Substitutions in a minibinder against transmembrane protein 107

The target was transmembrane protein 107 from Saprolegniaceae, possibly a single domain of it: MNDVLVPARFVLTMGHLMLTGMAWRSRARNVLAALPPLANVTTSDMAALATASVEAAWVFALLGFAVSLGGLVRGASGCSPIANATQIVAQFVGSLMLSRFLRDELHYIYLWYIVAVVHVPSLALELGCASFGKRVYPR

The starting binder had 66 residues: MHEVAASLLGKLFETFFQYKKAVDDAADDGDDDAENDTTAYAADQIFLLHYQAVVALIRHLREESQ

A model of the two together, with the target as the first chain:
């Protein structure tokens, strides 16, 4: 079971990561989608705040990927069929949301939705697996 | 499944690098419409590869259950 789940998890996670990298490059479009059409001082301040917000979400997403891939490579969640299946579903959902985010130029806050729905639960799963995994005490 | 995954991963990298080249070229030309079209196309292609990975997974799981 894990011999088919692990390759699938890796492919889906890598594809989602690539979409996230594309979102970094396109983030200005998603910021502009959330702003009023008038160009003035208020619009400039709003753009700066929105850019900082989307960049923060992107950084949290990268941390989520580091944790998810770390768990796969280190074997903690990679040895559990349930954890692998959960990650597969999460990464597939994240890729769907992110492809819509890019294609439809959705509001920049949508990236935070991806972080909350995909990366936070993925982090919780990996922390749970690491906490309850069979490990030799380091003493 | 490793052979299918390796093939799909190769297609993912190819699609991403083609995206990067096309977006860089569009940006150099100052063509915002071309940049957006390239991004939308690449996003669709990457998601299609996700779908193919899931289909391959389901097929291999069904074969294991037999």
């Amino acid at each position: 079971m894990n011999d088919v789940l692990v390759p699938a998890r890796f492919v889906l996670t890598m594809g989602h990561l690539m979409l996230t990298g594309m979102a970094w490059r396109s983030r200005a479009r998603n910021v502009l989608a959330a702003l009023p059409p008038l160009a003035n001082v208020t619009t400039s301040d709003m753009a700066a705040l929105a850019t900082a917000s989307v960049e923060a979400a992107w950084v949290f997403a990268l941390l989520g990927f580091a944790v998810s891939l770390g768990g796969l490579v280190r074997g903690a969640s990679g040895c559990s069929p349930i954890a692998n299946a959960t990650q597969i579903v999460a990464q597939f959902v994240g890729s769907l949301m992110l492809s819509r985010f890019l294609r439809d130029e959705l509001h920049y806050i949508y990236l935070w939705y991806i972080v909350a729905v995909v990366h936070v639960p993925s982090l919780a799963l990996e922390l749970g697996c690491a906490s309850f995994g069979k490990r030799v005490y380091p003493r | 499944m490793h052979e299918v995954a390796a093939s799909l991963l190769g297609k993912l990298f190819e699609t991403f690098f083609q995206y990067k080249k096309a977006v860089d070229d569009a940006a150099d030309d100052g063509d915002d419409d071309a940049e957006n079209d390239t991004t939308a196309y690449a996003a669709d292609q990457i998601f299609l590869l996700h779908y193919q990975a899931v289909v391959a997974l389901i097929r291999h799981l069904r074969e294991e259950s037999q």

All structures and effects on binding were computed with a model, and none was measured.

The first mutant, N36→S + H50→Q + Y51→F, was predicted to bind more tightly than the starting design. On the binder's second helix, Q50 kept histidine's hydrogen bonds to the target's S95 and L12 backbone, giving up the one to the H16 backbone. F51 settled against target F92, which tyrosine had only grazed, while S36 left target R29 but still bonded to E105. Binder E35 also gained a salt bridge to R29. No single substitution could be credited, and all three were carried forward in the incumbent, the best design so far.

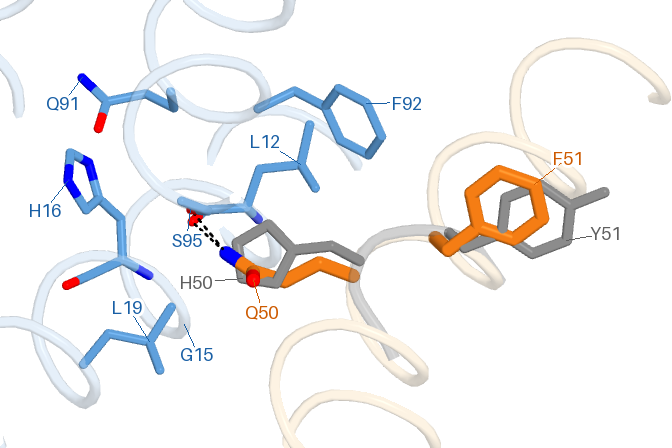
H50→Q and Y51→F near target L12, F92 and S95, with old side chains gray, new ones orange and target residues blue. Only one of the repeated predictions is pictured each time, with dashes for its possible hydrogen bonds; the text counts only contacts that most of the models share.

T39→L + L57→E + E64→R was expected to reduce affinity relative to the incumbent. L39 reached target M22, and R64 turned a like-charge encounter with target D3 into a salt bridge. However, E57 lost target I88 and placed a charge among the nonpolar V4, L5 and A8, a cost that may have outweighed both gains.

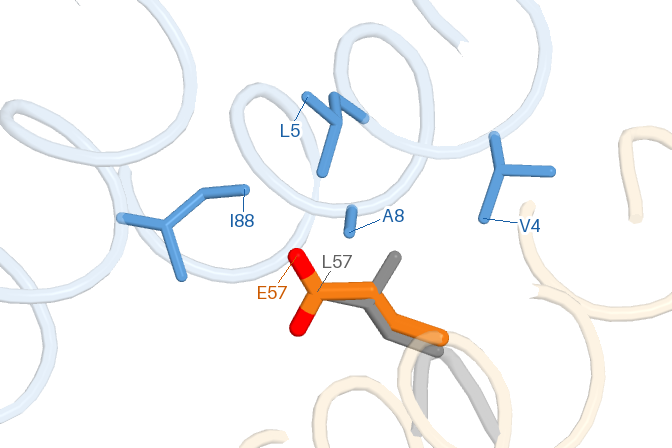
L57→E among target V4, L5, A8 and I88.

With A27→D + L61→Y + E64→A, the design was expected to be a weaker binder. D27 formed a salt bridge with target R25, Y61 added a hydrogen bond to the backbone of target M1, and A64 removed the negative charge near target D3. The binder's own M1 slipped off target P7, but these mostly favorable-looking changes did not explain the result.

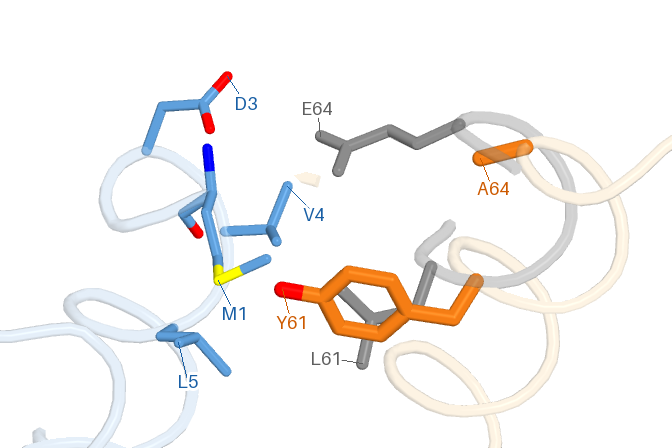
L61→Y and E64→A beside target M1, D3, V4 and L5.

L8→I + F47→Y + E64→P was predicted to bind much more weakly. I8 moved closer to target V11 as binder L12 lost it, and Y47 kept phenylalanine's target partners F92, S95 and L96. The added hydroxyl may have suited that largely nonpolar patch poorly, and proline, which lacks a backbone hydrogen bond donor, may have frayed the second helix.

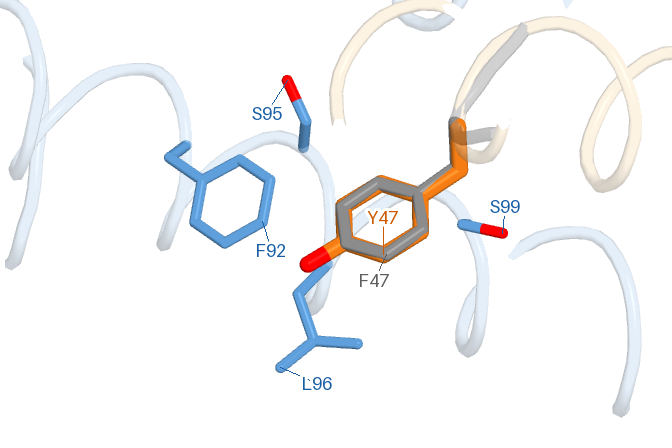
F47→Y against target F92, S95, L96 and S99.

F51→P + L61→A + E64→Q was expected to reduce affinity sharply. P51 and A61 all but lost their hold on target F92 and V4, respectively, and Q64 made no lasting contact. The binder's first few residues also lost contacts with target P7 and A8. A proline in the middle of the second helix was a plausible cause, though it was not tested alone.

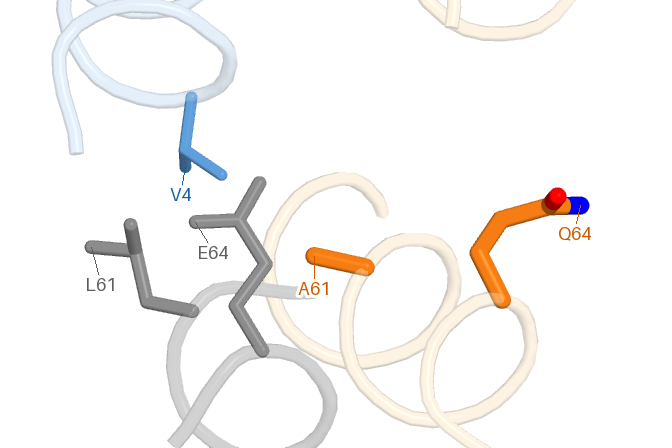
L61→A and E64→Q near target V4, with the old binder laid onto the new pose.

L12→H + A53→M + H60→A was expected to enhance affinity. Where A53 had touched only target V11, the long, flexible methionine spread across A8, V11 and L12. Binder H12 kept target M18 but gave up V11 and G15, A60 stayed against target V4, and Q50 nestled closer to target F92 and S95. Better filling of a nonpolar surface by M53 was a reasonable inference, although no mutant isolated it. This design became the incumbent, with all three substitutions added to the earlier ones.

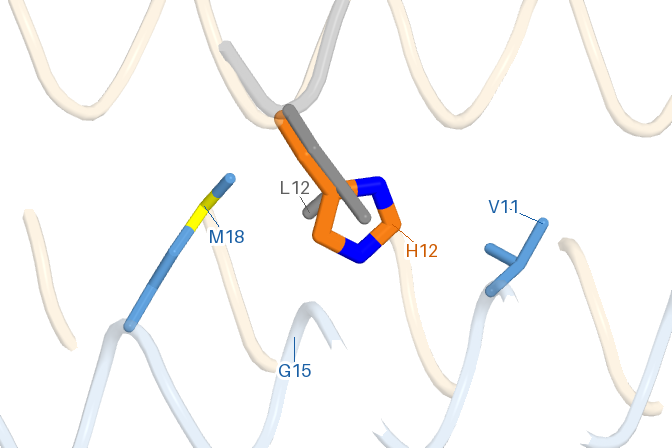
The binder's L12→H beside target V11, G15 and M18.

H2→F + F16→G + A42→L was predicted to bind more weakly than the new incumbent. F16 had covered target M18 and M22, whereas glycine hardly reached M18. F2 loosened the contact with target P7, and L42 remained at the margin of target M22. Glycine probably cost both nonpolar contact and stability in the first helix.

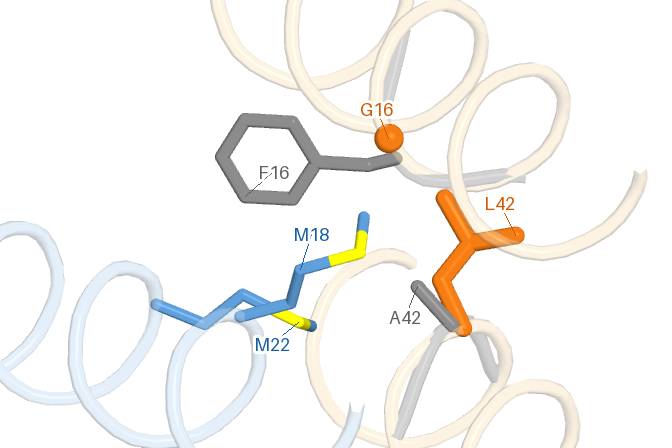
F16→G and A42→L near target M18 and M22.

K20→R + V23→M + L57→V left predicted affinity about the same, and the incumbent stayed. R20 and M23 met target R25 much as their predecessors had. V57 lost target I88 and only skimmed V4, L5 and A8, while binder T39 gained a hydrogen bond to target S26. A smaller nonpolar residue at 57 therefore seemed tolerable, at least in this combination.

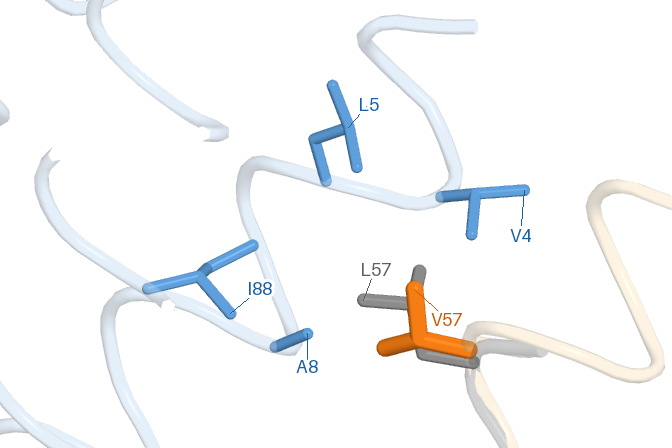
L57→V facing target V4, L5, A8 and I88.

The mutant Y19→F + V23→E + F47→L was expected to be a much weaker binder. F19 retained target M22 and R25, and E23 added a salt bridge to R25. The visible loss was at binder position 47, where leucine held target L96 and S99 but no longer reached F92 or S95. This suggested that the patch needed the breadth of a phenyl ring.

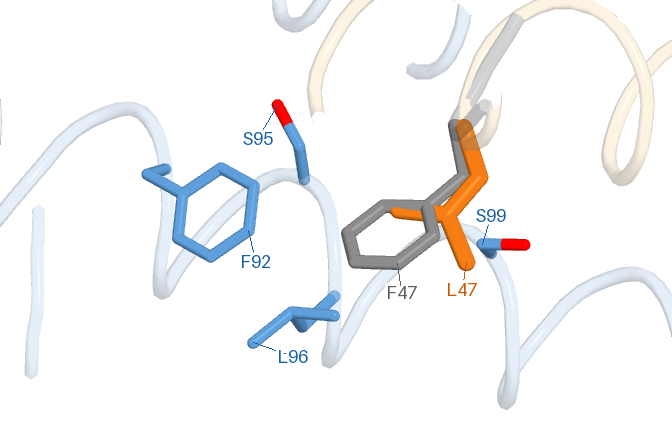
F47→L beside target F92, S95, L96 and S99.

L9→Y + V23→E + Q50→Y was predicted to bind far more weakly. The binder could not be placed reliably, so its new contacts were unknown. In the incumbent, L9 lay on target F10 and M14, and Q50 sat close against target G15 while bonding to L12 and S95. Tyrosine may have been too bulky for the latter site.

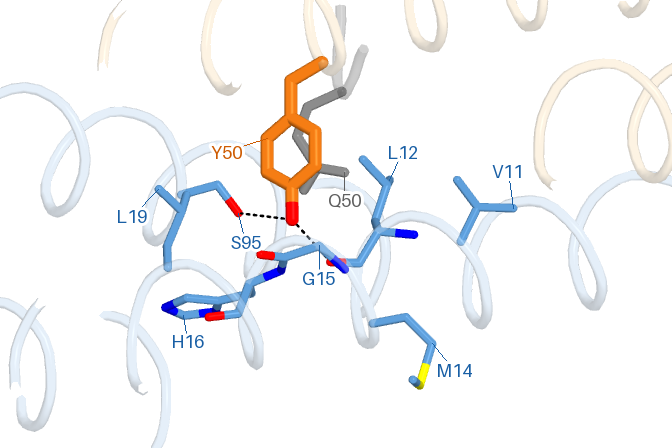
Q50→Y with target L12, G15, H16 and S95.

Combining D24→Y + A43→Y + D44→E was expected to reduce affinity greatly. The salt bridges from binder D24 to target R25 and from D44 to target R103 both vanished, even though E44 kept its charge. Y43 traded target S99 for R103, and the start of the second helix lost its polar links to target R29 and E105. The large ring may have displaced this part of the binder.

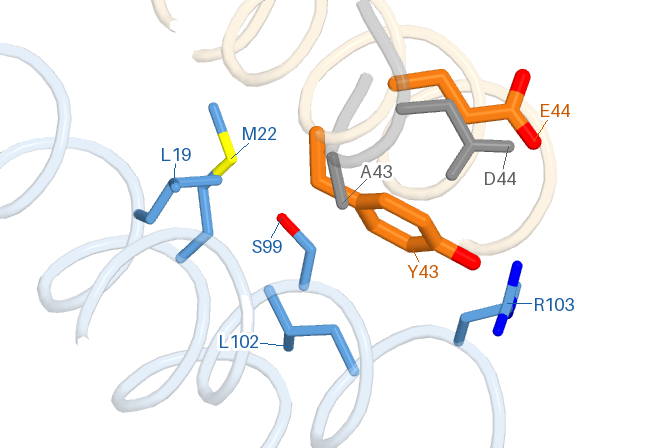
A43→Y and D44→E near target S99, L102 and R103.

For F13→Q + K20→L + V23→A, predicted binding was essentially unchanged, so nothing was carried forward. Q13 drew away from target M18, A23 drew away from target R25, and position 20 remained peripheral. The lost contacts apparently mattered little, perhaps because other binder residues also covered M18 and R25.

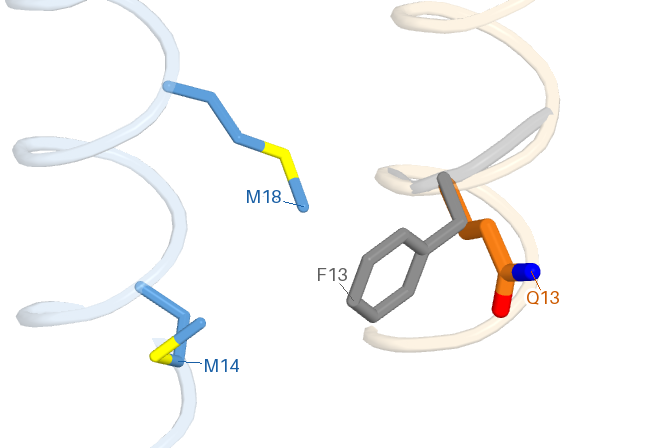
F13→Q next to target M14 and M18.

L9→W + F16→W + T39→L was expected to give a weaker binder. Each new side chain reached further across the target: W9 to M18, W16 to G21 and L39 to S26. Binder F13 lost target M18, possibly crowded out by the two tryptophans. Since F13 had seemed dispensable, though, the contacts offered no clear explanation.

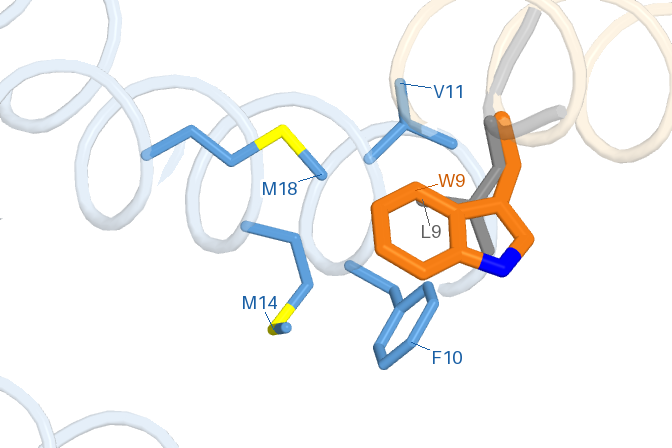
L9→W over target F10, V11, M14 and M18.

M1→W + A42→I + Q50→W was expected to reduce affinity severely, and the modelled complex was too uncertain for contacts to be read. Binder M1 had rested on target V4 and P7, and A42 had only brushed target M22. As with tyrosine, a large ring at 50 probably could not fit where glutamine had made its hydrogen bonds.

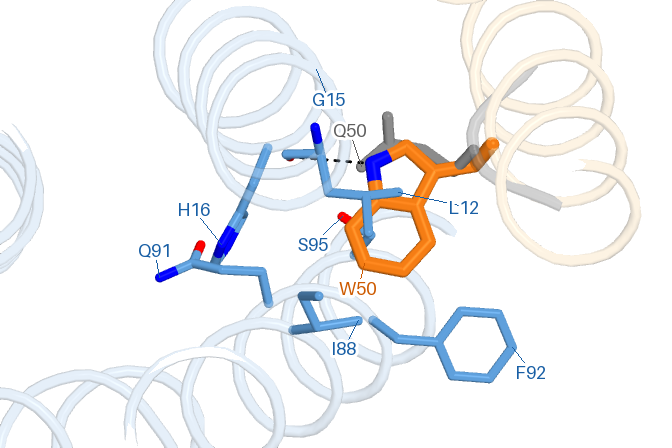
Q50→W with target L12, G15, F92 and S95.

V23→A + S36→D + Q50→N was predicted to bind about as tightly as the incumbent, which was retained. The shorter N50 touched less of the target but preserved the hydrogen bonds to S95 and the L12 backbone, supporting the idea that these mattered. D36 exchanged a hydrogen bond to target E105 for a like-charge approach, perhaps offset by its salt bridge to target R29. A23 gained a backbone hydrogen bond to target R25.

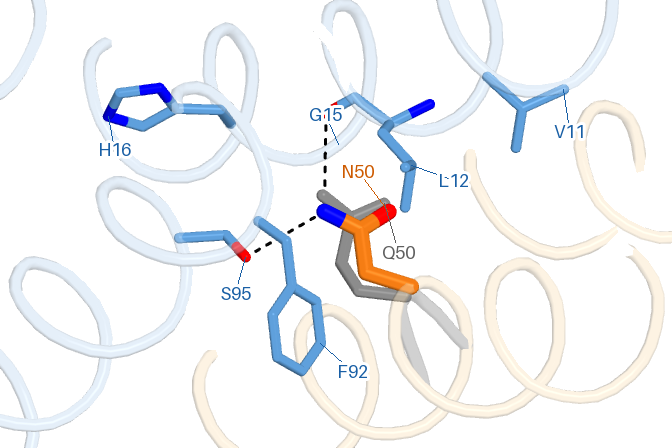
Q50→N among target L12, G15, F92 and S95.

A43→Y + F47→Y + L61→T was expected to be a far weaker binder. Neither tyrosine kept its predecessor's contact with target S99, Y47 also lost target S95, and T61 scarcely reached target V4. Polar links to target R25 and E105 broke as well. Each tyrosine had already appeared in a mutant with a large predicted loss, suggesting that this face of the helix accommodated them poorly.

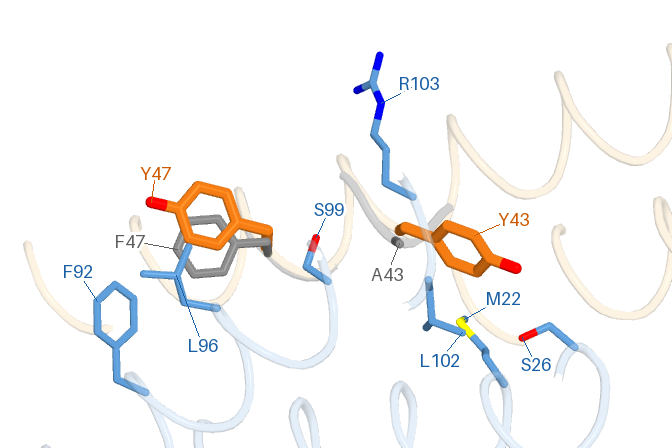
A43→Y and F47→Y facing target M22, F92, L96, S99 and L102.

F16→W + D32→W + A43→L was expected to leave affinity much as it was and did not replace the incumbent. W16 added target G21, and W32 leaned on target R29 while keeping its backbone hydrogen bond. L43 shifted from target S99 to R103, and neighboring binder residues lost contacts with target L102, R103 and E105. Gains and losses may have cancelled, with leucine apparently easier to fit at 43 than tyrosine.

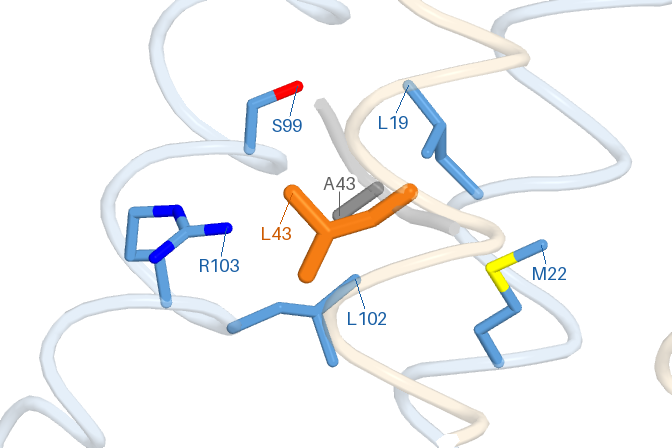
A43→L near target M22, S99, L102 and R103.

F13→L + A40→E + L57→F was predicted to bind more weakly. L13 still met target M18, E40 added a salt bridge to target R103, and F57 kept all of leucine's partners. Elsewhere, binder T39 lost target L102 and binder F51 lost target F92. Larger side chains at 40 or 57 may have nudged the second helix out of position.

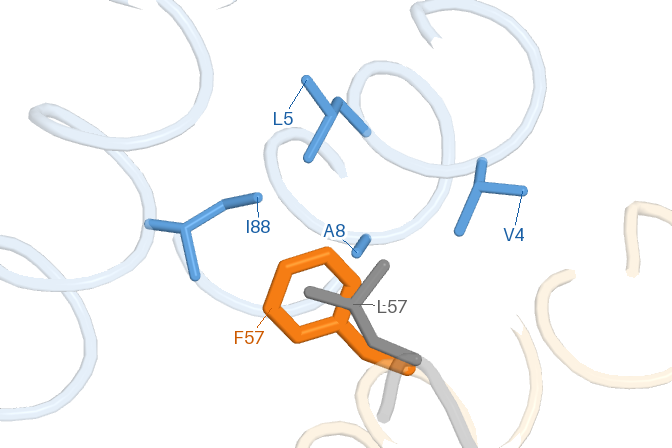
L57→F against target V4, L5, A8 and I88.

The best design overall carried L12→H + N36→S + H50→Q + Y51→F + A53→M + H60→A and was expected to be a much stronger binder than the starting design, with a confidently modelled interface. Its sequence was: MHEVAASLLGKHFETFFQYKKAVDDAADDGDDDAESDTTAYAADQIFLLQFQMVVALIRALREESQ

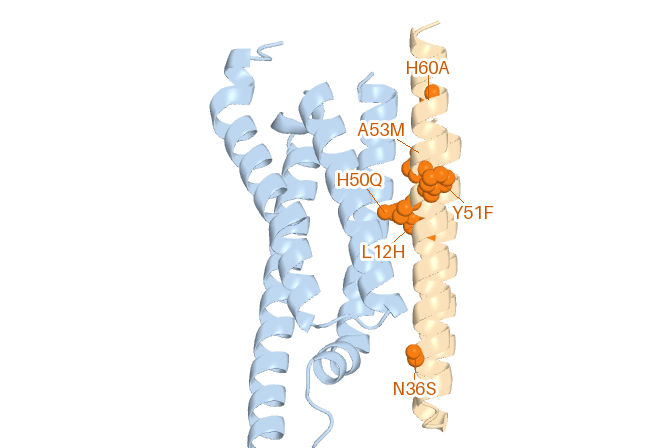
The final complex, with the target pale blue, the binder pale orange and side chains that differ from the start as orange spheres.

The predictions favored a mostly nonpolar interface around a compact polar residue at binder position 50, although substitutions always came in groups and each preference is an inference. Glutamine at 50 bonded to the target's S95 and L12 backbone, and asparagine appeared able to stand in. Around it, the favored design had phenylalanines at 47 and 51 against target F92, methionine at 53 across target A8, V11 and L12, and leucines at 57 and 61 near target V4. On the first helix, an aromatic residue at 16 covered target M18 and M22, while 13, 20 and 23 were more forgiving. The binder's acidic D24, E35 and D44 paired with target R25, R29 and R103, respectively.

The predictions disfavored mutants with tyrosine or tryptophan at 50, tyrosine at 43, tyrosine or leucine at 47, glutamate or phenylalanine at 57, or new prolines or glycines in the helices. Extra salt bridges were no guarantee of tighter predicted binding, and they repeatedly failed to rescue mutants that had lost nonpolar contacts along the second helix.